# Designing a Minibinder Against a Group-Specific Protein from Bacillales

The target is a group-specific protein from Bacillales, and the binder is a minibinder of 66 residues. All structures and binding outcomes described here are computed by a model; none has been measured in the laboratory.

Target sequence: MDYVYHMVPKEMKRELLISLNEIKLLHPELYETYSKKYFNHPERASLLLKSIPKLNCLWNDVIFLLPLHPYYVYEALHSLGVSIKKDLVFYEIPTNKLIENKNAIYFYNKENYNGPAKDIPDEEVQIIDIISYQECSFLPSDTLAYFSVEHKKGVNFGMFAYIPHILSLGNINVKGVNKINWSVAPVKT

Starting binder sequence: MRFDVRFEREDDDFFYLIISPEGDDDDDDVLYVILGPAPFGFDEEYKREVKEFLKDNFDVNFIDDD

## Ala38→Gly and Glu45→Asp

The first design makes two substitutions in the starting binder, which serves as the parent, meaning the best design so far. Predicted affinity is essentially unchanged, and the parent stays as it was. Ala38, in the loop between strand 3 and helix 1, has no steady contact with the target, and Gly38 only grazes the target's Phe64 and His165. Position 45, on helix 1, touches nothing before or after. Both changes are small and lie where little contact is at stake, which probably explains the flat result.

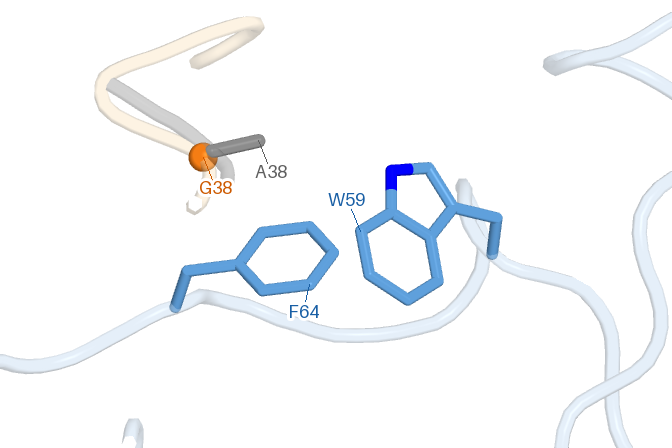
Close-up of Ala38→Gly, with the old side chain in gray, the new one in orange and the target's Trp59 and Phe64 in blue. These views use one predicted model apiece and draw its polar contacts as dashes; the text counts only contacts that most of the models share.

## Lys47→Glu and Phe53→Tyr

With these two substitutions on helix 1, the design is predicted to bind more tightly than the parent. It becomes the new parent, so Glu47 and Tyr53 are carried forward. Position 47 makes no target contact with either residue. At position 53, Phe packs against the target's Tyr34, whereas Tyr packs against its Leu20. Tyrosine keeps the aromatic ring and adds a polar hydroxyl, which may suit a site at the interface's edge. The two changes were made together, however, so the gain cannot be assigned to either.

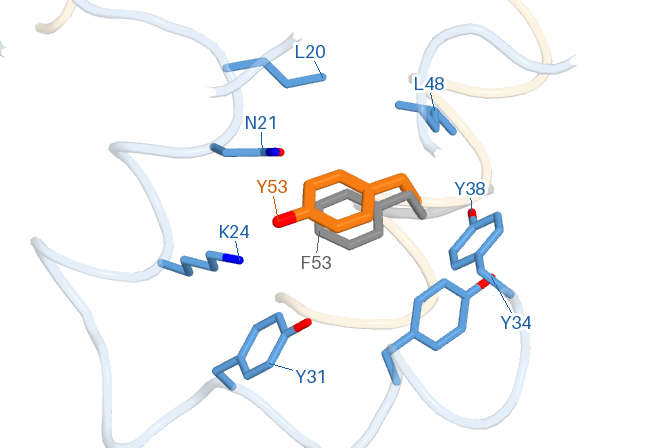
Close-up of Phe53→Tyr, with the target's Leu20, Tyr34 and Leu48 among the residues drawn.

## Glu52→Arg and Asp56→Asn

This pair, also on helix 1, leaves predicted binding about level with the parent, which is kept. Glu52 only brushes the target's Tyr38, and Arg52 reaches nothing steadily. Asp56 packs on the target's Tyr34 and forms a salt bridge with its Lys37; Asn56, which has no charge, loses that bridge and keeps a faint touch on Tyr34. The salt bridge therefore seems to add little to the prediction, unless Arg52 makes up for its loss in some way the contacts do not show.

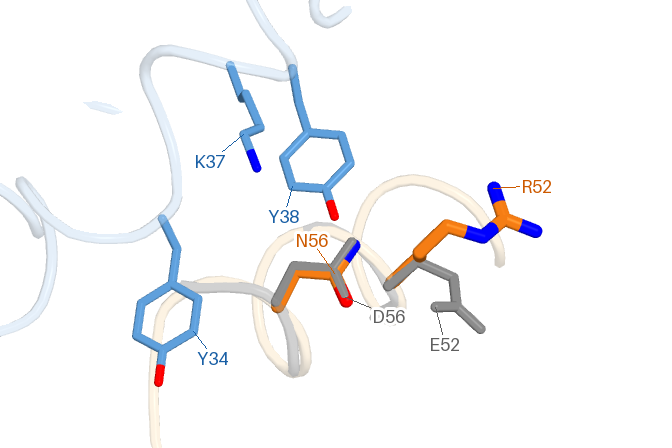
Close-up of Glu52→Arg and Asp56→Asn, with the target's Tyr34, Lys37 and Tyr38.

## Glu10→Phe and Tyr32→Phe

Here one substitution falls on strand 1 and the other on strand 3, and the design is predicted to bind far more weakly than the parent, which stays. In the parent, Glu10 sits against the target's Pro9 and Lys10, and its side chain bonds to the backbone of Lys10. Tyr32 packs on Pro9, Met12 and Lys13 while its side chain hydrogen-bonds to the backbone of Glu11 and Lys13. The model offers no reliable placement for the variant, so its new contacts cannot be read. Phenylalanine can replace neither the charge of Glu10 nor the hydroxyl of Tyr32, a likely handicap at both sites, though the pair does not show which matters more.

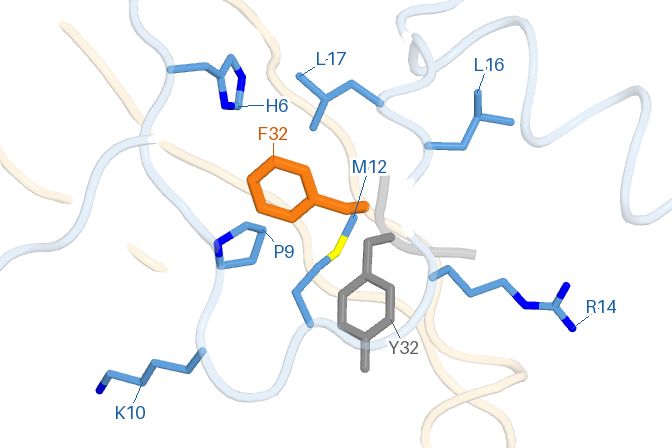
Close-up of Tyr32→Phe, with the target's Pro9, Met12 and Arg14 among the residues drawn.

## Tyr46→Phe

This single substitution on helix 1 gives a design with weaker predicted binding than the parent, which is retained. Tyr46 packs on the target's Leu47 and Leu48 and hydrogen-bonds to its Asn60. The variant's pose is too uncertain to compare contact by contact. Since phenylalanine differs from tyrosine only in lacking the hydroxyl, the lost hydrogen bond to Asn60 is the natural suspect.

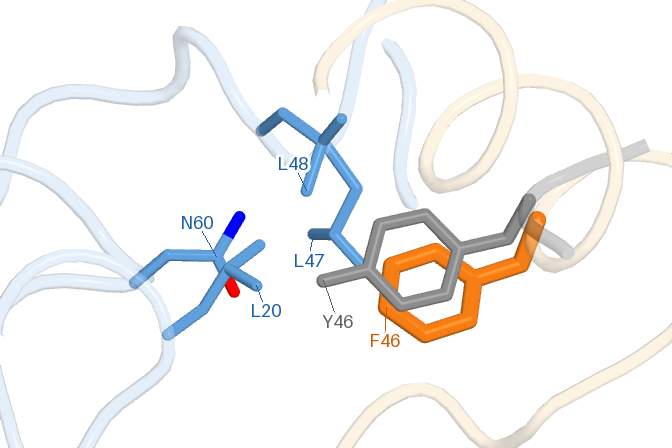
Close-up of Tyr46→Phe, with the target's Leu47, Leu48 and Asn60 among the residues drawn.

## Tyr46→Ile

The same position now receives a branched aliphatic side chain, and again the design is predicted to bind worse than the parent, which remains in place. Isoleucine is greasy enough for the target's Leu47 and Leu48, but it has neither an aromatic ring nor a group that could hydrogen-bond to Asn60. That missing polar group is a plausible reason here too, although once more the model settles on no dependable pose.

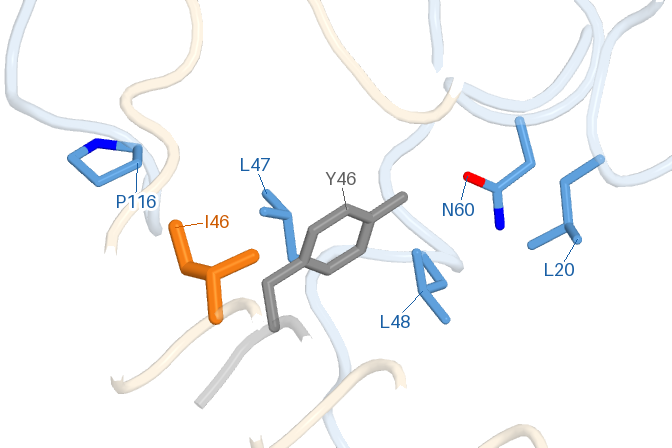
Close-up of Tyr46→Ile, with the target's Leu47, Leu48 and Asn60 among the residues drawn.

## Leu31→Ala and Glu49→Arg

This design trims a strand 3 side chain and reverses a charge on helix 1. Its predicted affinity decreases sharply, and the parent is kept. Leu31 packs on the target's Ile18 and Leu26, both hydrophobic, while Glu49 hydrogen-bonds to its Ser46. The variant's placement cannot be trusted, so its contacts stay unknown. Alanine is much smaller than leucine and would probably fill less of the greasy patch, but the share owed to Arg49 cannot be separated out.

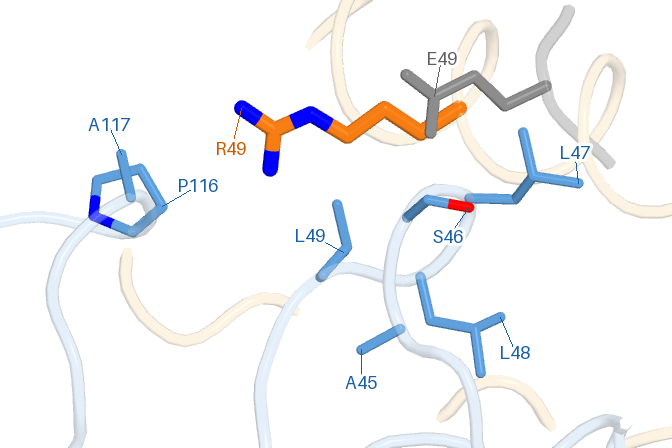
Close-up of Glu49→Arg, with the target's Ser46, Leu47 and Leu48 among the residues drawn.

## Ala38→Lys and Pro39→Met

Two neighbors in the loop before helix 1 change together, and the design is predicted to bind far more tightly than the parent. It becomes the new parent, and Lys38 and Met39 are carried forward. Ala38 packs on the target's Phe64; Lys38 merely skims Pro116. Pro39 lies against Trp59, Phe64, Tyr106, Tyr108 and His165, while Met39 packs on Tyr113, Tyr146, Ala161 and Tyr162, with a hydrogen bond from its own backbone to Tyr113. Elsewhere, the binder's Glu10 gains a salt bridge with the target's Lys85. Methionine's long, flexible, hydrophobic side chain may suit this aromatic surface, but the credit belongs to the pair.

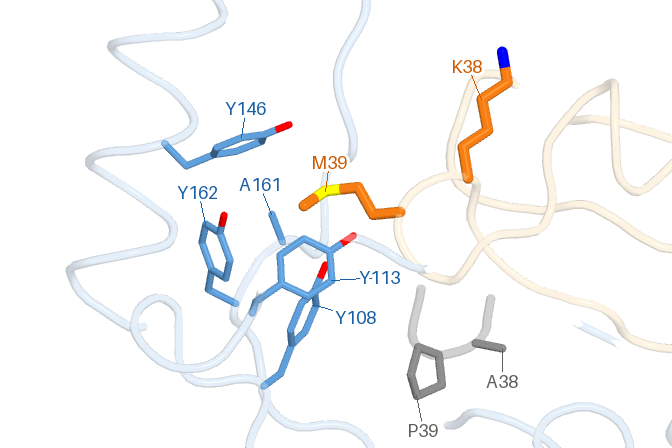
Close-up of Ala38→Lys and Pro39→Met, with the old binder laid onto the new pose and the target's Tyr108, Tyr113 and Tyr162 among the residues drawn.

## Gly36→Pro

This substitution, in the same loop, yields a design predicted to bind better than the parent. Pro36 is carried forward in the new parent. Gly36 has no steady contact, whereas Pro36 packs on the target's Trp59 and Phe64. On strand 1, salt bridges also appear from the binder's Arg6 to the target's Glu11 and from its Glu8 to Lys10, while Met39 gives up its contacts with Tyr113 and Ala161. Proline is both more rigid than glycine and hydrophobic, so it may steady the loop while covering two aromatic residues.

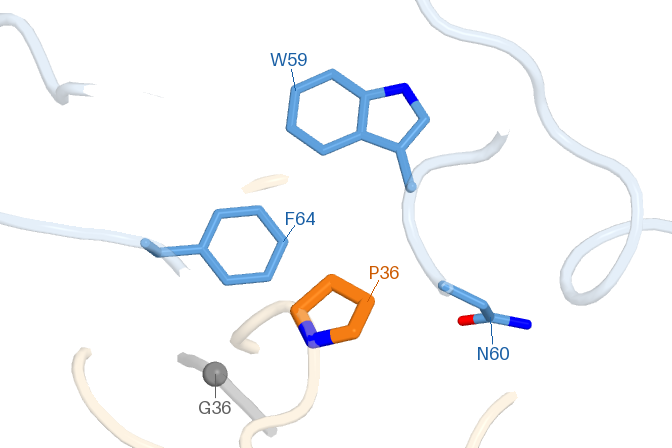
Close-up of Gly36→Pro, with the target's Trp59, Asn60 and Phe64.

## Glu8→Lys and Val30→Thr

One substitution reverses a charge on strand 1 and the other places a polar residue in the loop before strand 3. Predicted binding is far weaker, and the parent stays. Glu8 pairs with the target's Lys10; Lys8 turns to Glu11 instead, and the binder's Arg6 loses its own salt bridge with Glu11. The link between the binder's Glu10 and the target's Lys85 goes as well. Val30 only grazes Lys13 and Arg14, and Thr30 gains a backbone hydrogen bond to Arg14. Lysine brings positive charge to a region already rich in it, a probable cost, though Thr30 cannot be cleared.

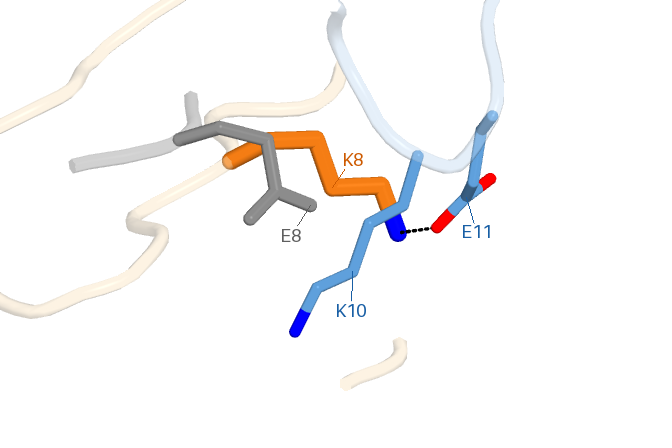
Close-up of Glu8→Lys, with the target's Lys10 and Glu11.

## Glu52→Gln

Removing the charge at this helix 1 position changes predicted affinity hardly at all, and the parent is kept. Neither Glu52 nor Gln52 makes a steady contact with the target. A residue that touches nothing has little to lose when its charge goes, which fits the result.

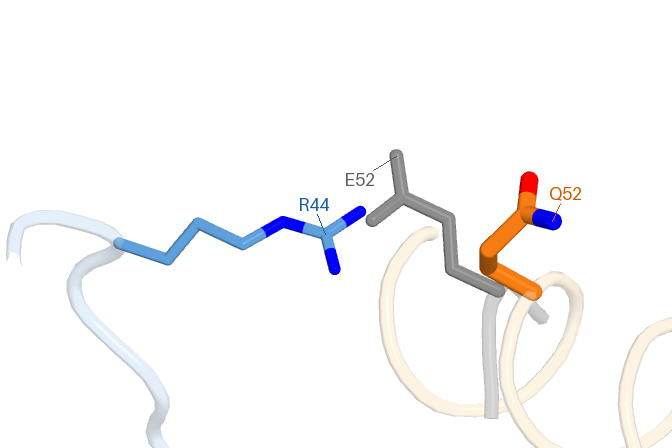
Close-up of Glu52→Gln, with the target's Arg44.

## Asp27→Glu

In the loop before strand 3, this substitution lengthens an acidic side chain, and the design is predicted to bind about as well as the parent, which stays. Both Asp27 and Glu27 pack on the target's Lys13. Keeping the negative charge beside a lysine probably matters more than the extra length. A few contacts shift at the far end of the binder, where Phe58 trades the target's His27 for Tyr31, with no visible effect on the prediction.

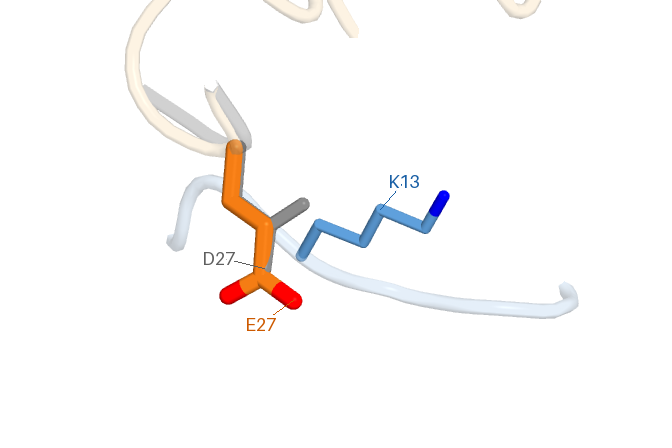
Close-up of Asp27→Glu, with the target's Lys13.

## Asp27→Asn and Tyr32→Asn

Asparagine now replaces both the loop residue and the strand 3 tyrosine, and the design is predicted to bind more weakly than the parent, which is retained. Asn27 barely meets the target's Lys13. Asn32 still packs on Pro9 and Met12, but it loses Arg14, the side-chain hydrogen bonds to the backbone of Glu11 and Lys13, and the backbone pairing with Ile18; a single bond to the backbone of Lys10 appears instead. Asparagine is polar but much smaller than tyrosine and not aromatic, so it probably covers this surface poorly. The lost charge at position 27 may contribute too.

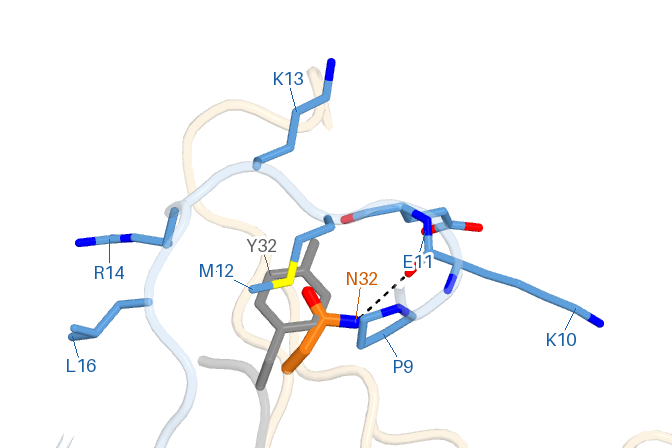
Close-up of Tyr32→Asn, with the target's Pro9, Glu11, Met12 and Lys13 among the residues drawn.

## Lys55→Glu

This charge reversal on helix 1 leaves predicted binding much the same, and the parent stays. Position 55 does not contact the target with either residue, so a neutral outcome is unsurprising. Small rearrangements occur nearby, with the binder's Asn57 and Phe58 both meeting the target's Tyr31.

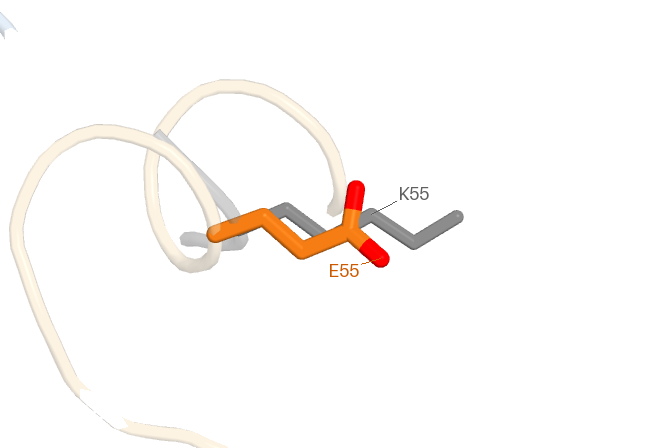
Close-up of Lys55→Glu, where no target residue is close enough to be drawn.

## Val30→Ile and Glu49→Lys

A slightly larger loop residue is combined with a charge reversal on helix 1, and predicted affinity is about equal to the parent's, so the parent is kept. Ile30 packs on the target's Lys13 and gains a backbone hydrogen bond to Arg14. Glu49 hydrogen-bonds to Ser46 and to the backbone of Leu47 and Leu48, all of which Lys49 gives up, keeping only its packing on Leu48. Either those bonds count for little in the prediction or the larger Ile30 offsets their loss; the pair cannot say which.

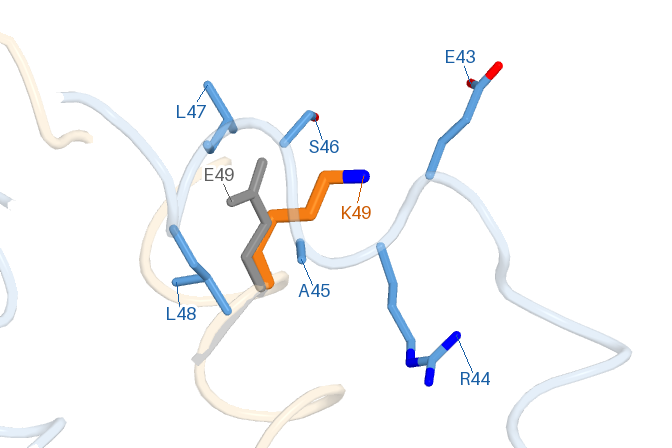
Close-up of Glu49→Lys, with the target's Ser46, Leu47 and Leu48 among the residues drawn.

## Tyr46→Leu and Val50→Ala

Both substitutions lie on helix 1, and the design is predicted to bind far worse than the parent, which remains. Tyr46 packs on the target's Leu47, Leu48 and Asn60 and hydrogen-bonds to Asn60; Leu46 just grazes Leu47. Val50 packs on Leu20, a contact that the smaller Ala50 no longer makes. Leucine cannot form tyrosine's hydrogen bond and alanine offers less hydrophobic surface, so both changes may contribute.

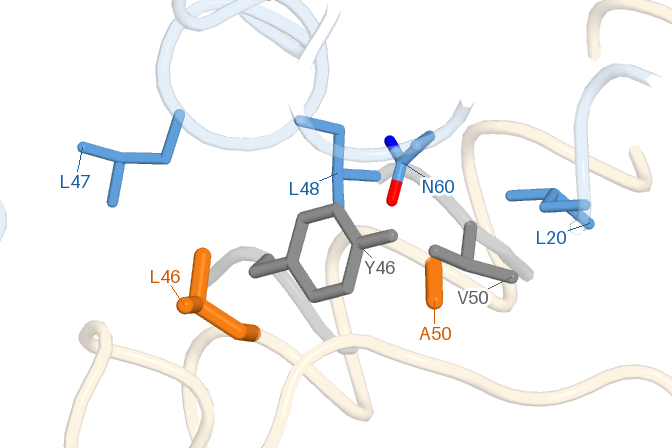
Close-up of Tyr46→Leu and Val50→Ala, with the target's Leu20, Leu47, Leu48 and Asn60.

## Tyr32→Glu and Met39→Ile

An acidic residue takes the strand 3 position while a branched one enters the loop, and predicted binding is weaker than the parent's. The parent is kept. Glu32 packs on the target's Met12 and Lys13 and bonds to the backbone of Lys13, but it loses Pro9, Arg14, the bond to Glu11's backbone and the backbone pairing with Ile18. Ile39 keeps its backbone hydrogen bond to Tyr108 and its packing on Phe160, but no longer packs on Tyr108 or His165. Negative charge beside Lys13 evidently does not replace tyrosine's broad aromatic surface, though Ile39 may share the blame.

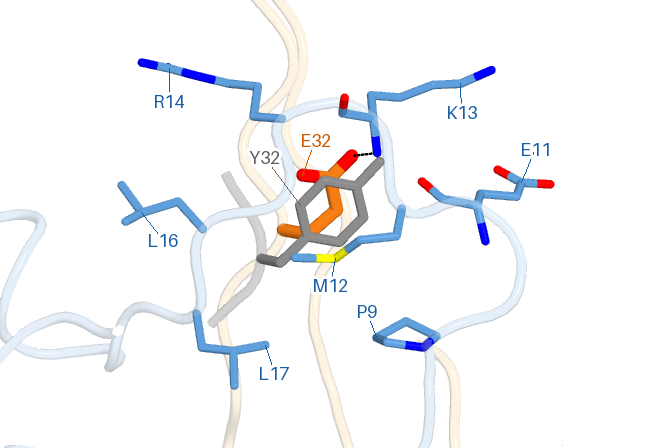
Close-up of Tyr32→Glu, with the target's Pro9, Glu11, Met12 and Lys13 among the residues drawn.

## Pro36→Met

Methionine replaces the loop proline, and the design is predicted to bind far more weakly than the parent, which stays. Pro36 packs on the target's Trp59 and Phe64; Met36 has no steady contact, and the whole binder shifts in its modelled pose. Glu10 loses its salt bridge with the target's Lys85 along the way. Methionine is hydrophobic too, so the likelier lack is proline's rigidity.

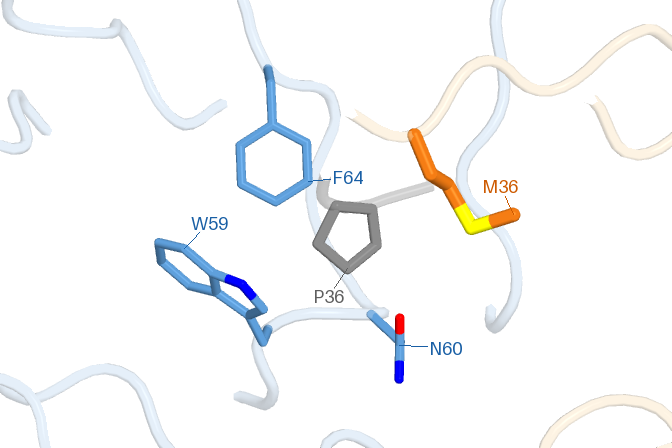
Close-up of Pro36→Met, with the target's Trp59, Asn60 and Phe64.

## The best design

The best design overall is the one completed by Gly36→Pro. It carries Gly36→Pro, Ala38→Lys, Pro39→Met, Lys47→Glu and Phe53→Tyr, and it is predicted to bind far more tightly than the starting binder.

Final binder sequence: MRFDVRFEREDDDFFYLIISPEGDDDDDDVLYVILPPKMFGFDEEYEREVKEYLKDNFDVNFIDDD

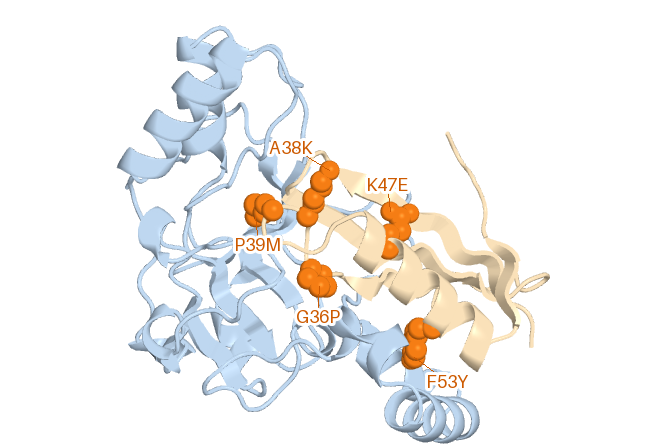
The whole final complex, with the target in pale blue, the binder in pale orange and the side chains that differ from the start shown as orange spheres.

## What this target wants from a binder

The predictions favor a rigid, hydrophobic loop before helix 1. At position 36, proline against the target's Trp59 and Phe64 is preferred to both glycine and methionine, each comparison resting on a single substitution. Next to it, Lys38 and Met39 are favored as a pair; which one matters more remains open.

On helix 1, position 46 calls for tyrosine, which combines packing on Leu47 and Leu48 with a hydrogen bond to Asn60. Phenylalanine and isoleucine are each predicted to be worse alone, and leucine fares badly alongside Val50→Ala. On strand 3, position 32 appears to want tyrosine as well: phenylalanine, asparagine and glutamate all accompany weaker predictions, though always with a second substitution.

The target's Lys10, Lys13 and Lys85 favor acidic partners. Aspartate and glutamate serve equally at position 27, and Glu8 and Glu10 are best left alone, although the evidence for those two comes from pairs. Leu31 and Val50 meet hydrophobic target residues, and trimming either to alanine is a risk, again seen only in combination.

Helix positions 45, 52, 55 and 56 tolerate change in these predictions, so they offer room to tune other properties. Position 49 is less clear, since lysine is tolerated beside Ile30 while arginine appears in a much weaker pair. The changes to avoid are those that strip the hydroxyl from Tyr46, loosen the loop at Pro36 or add positive charge opposite the target's lysines.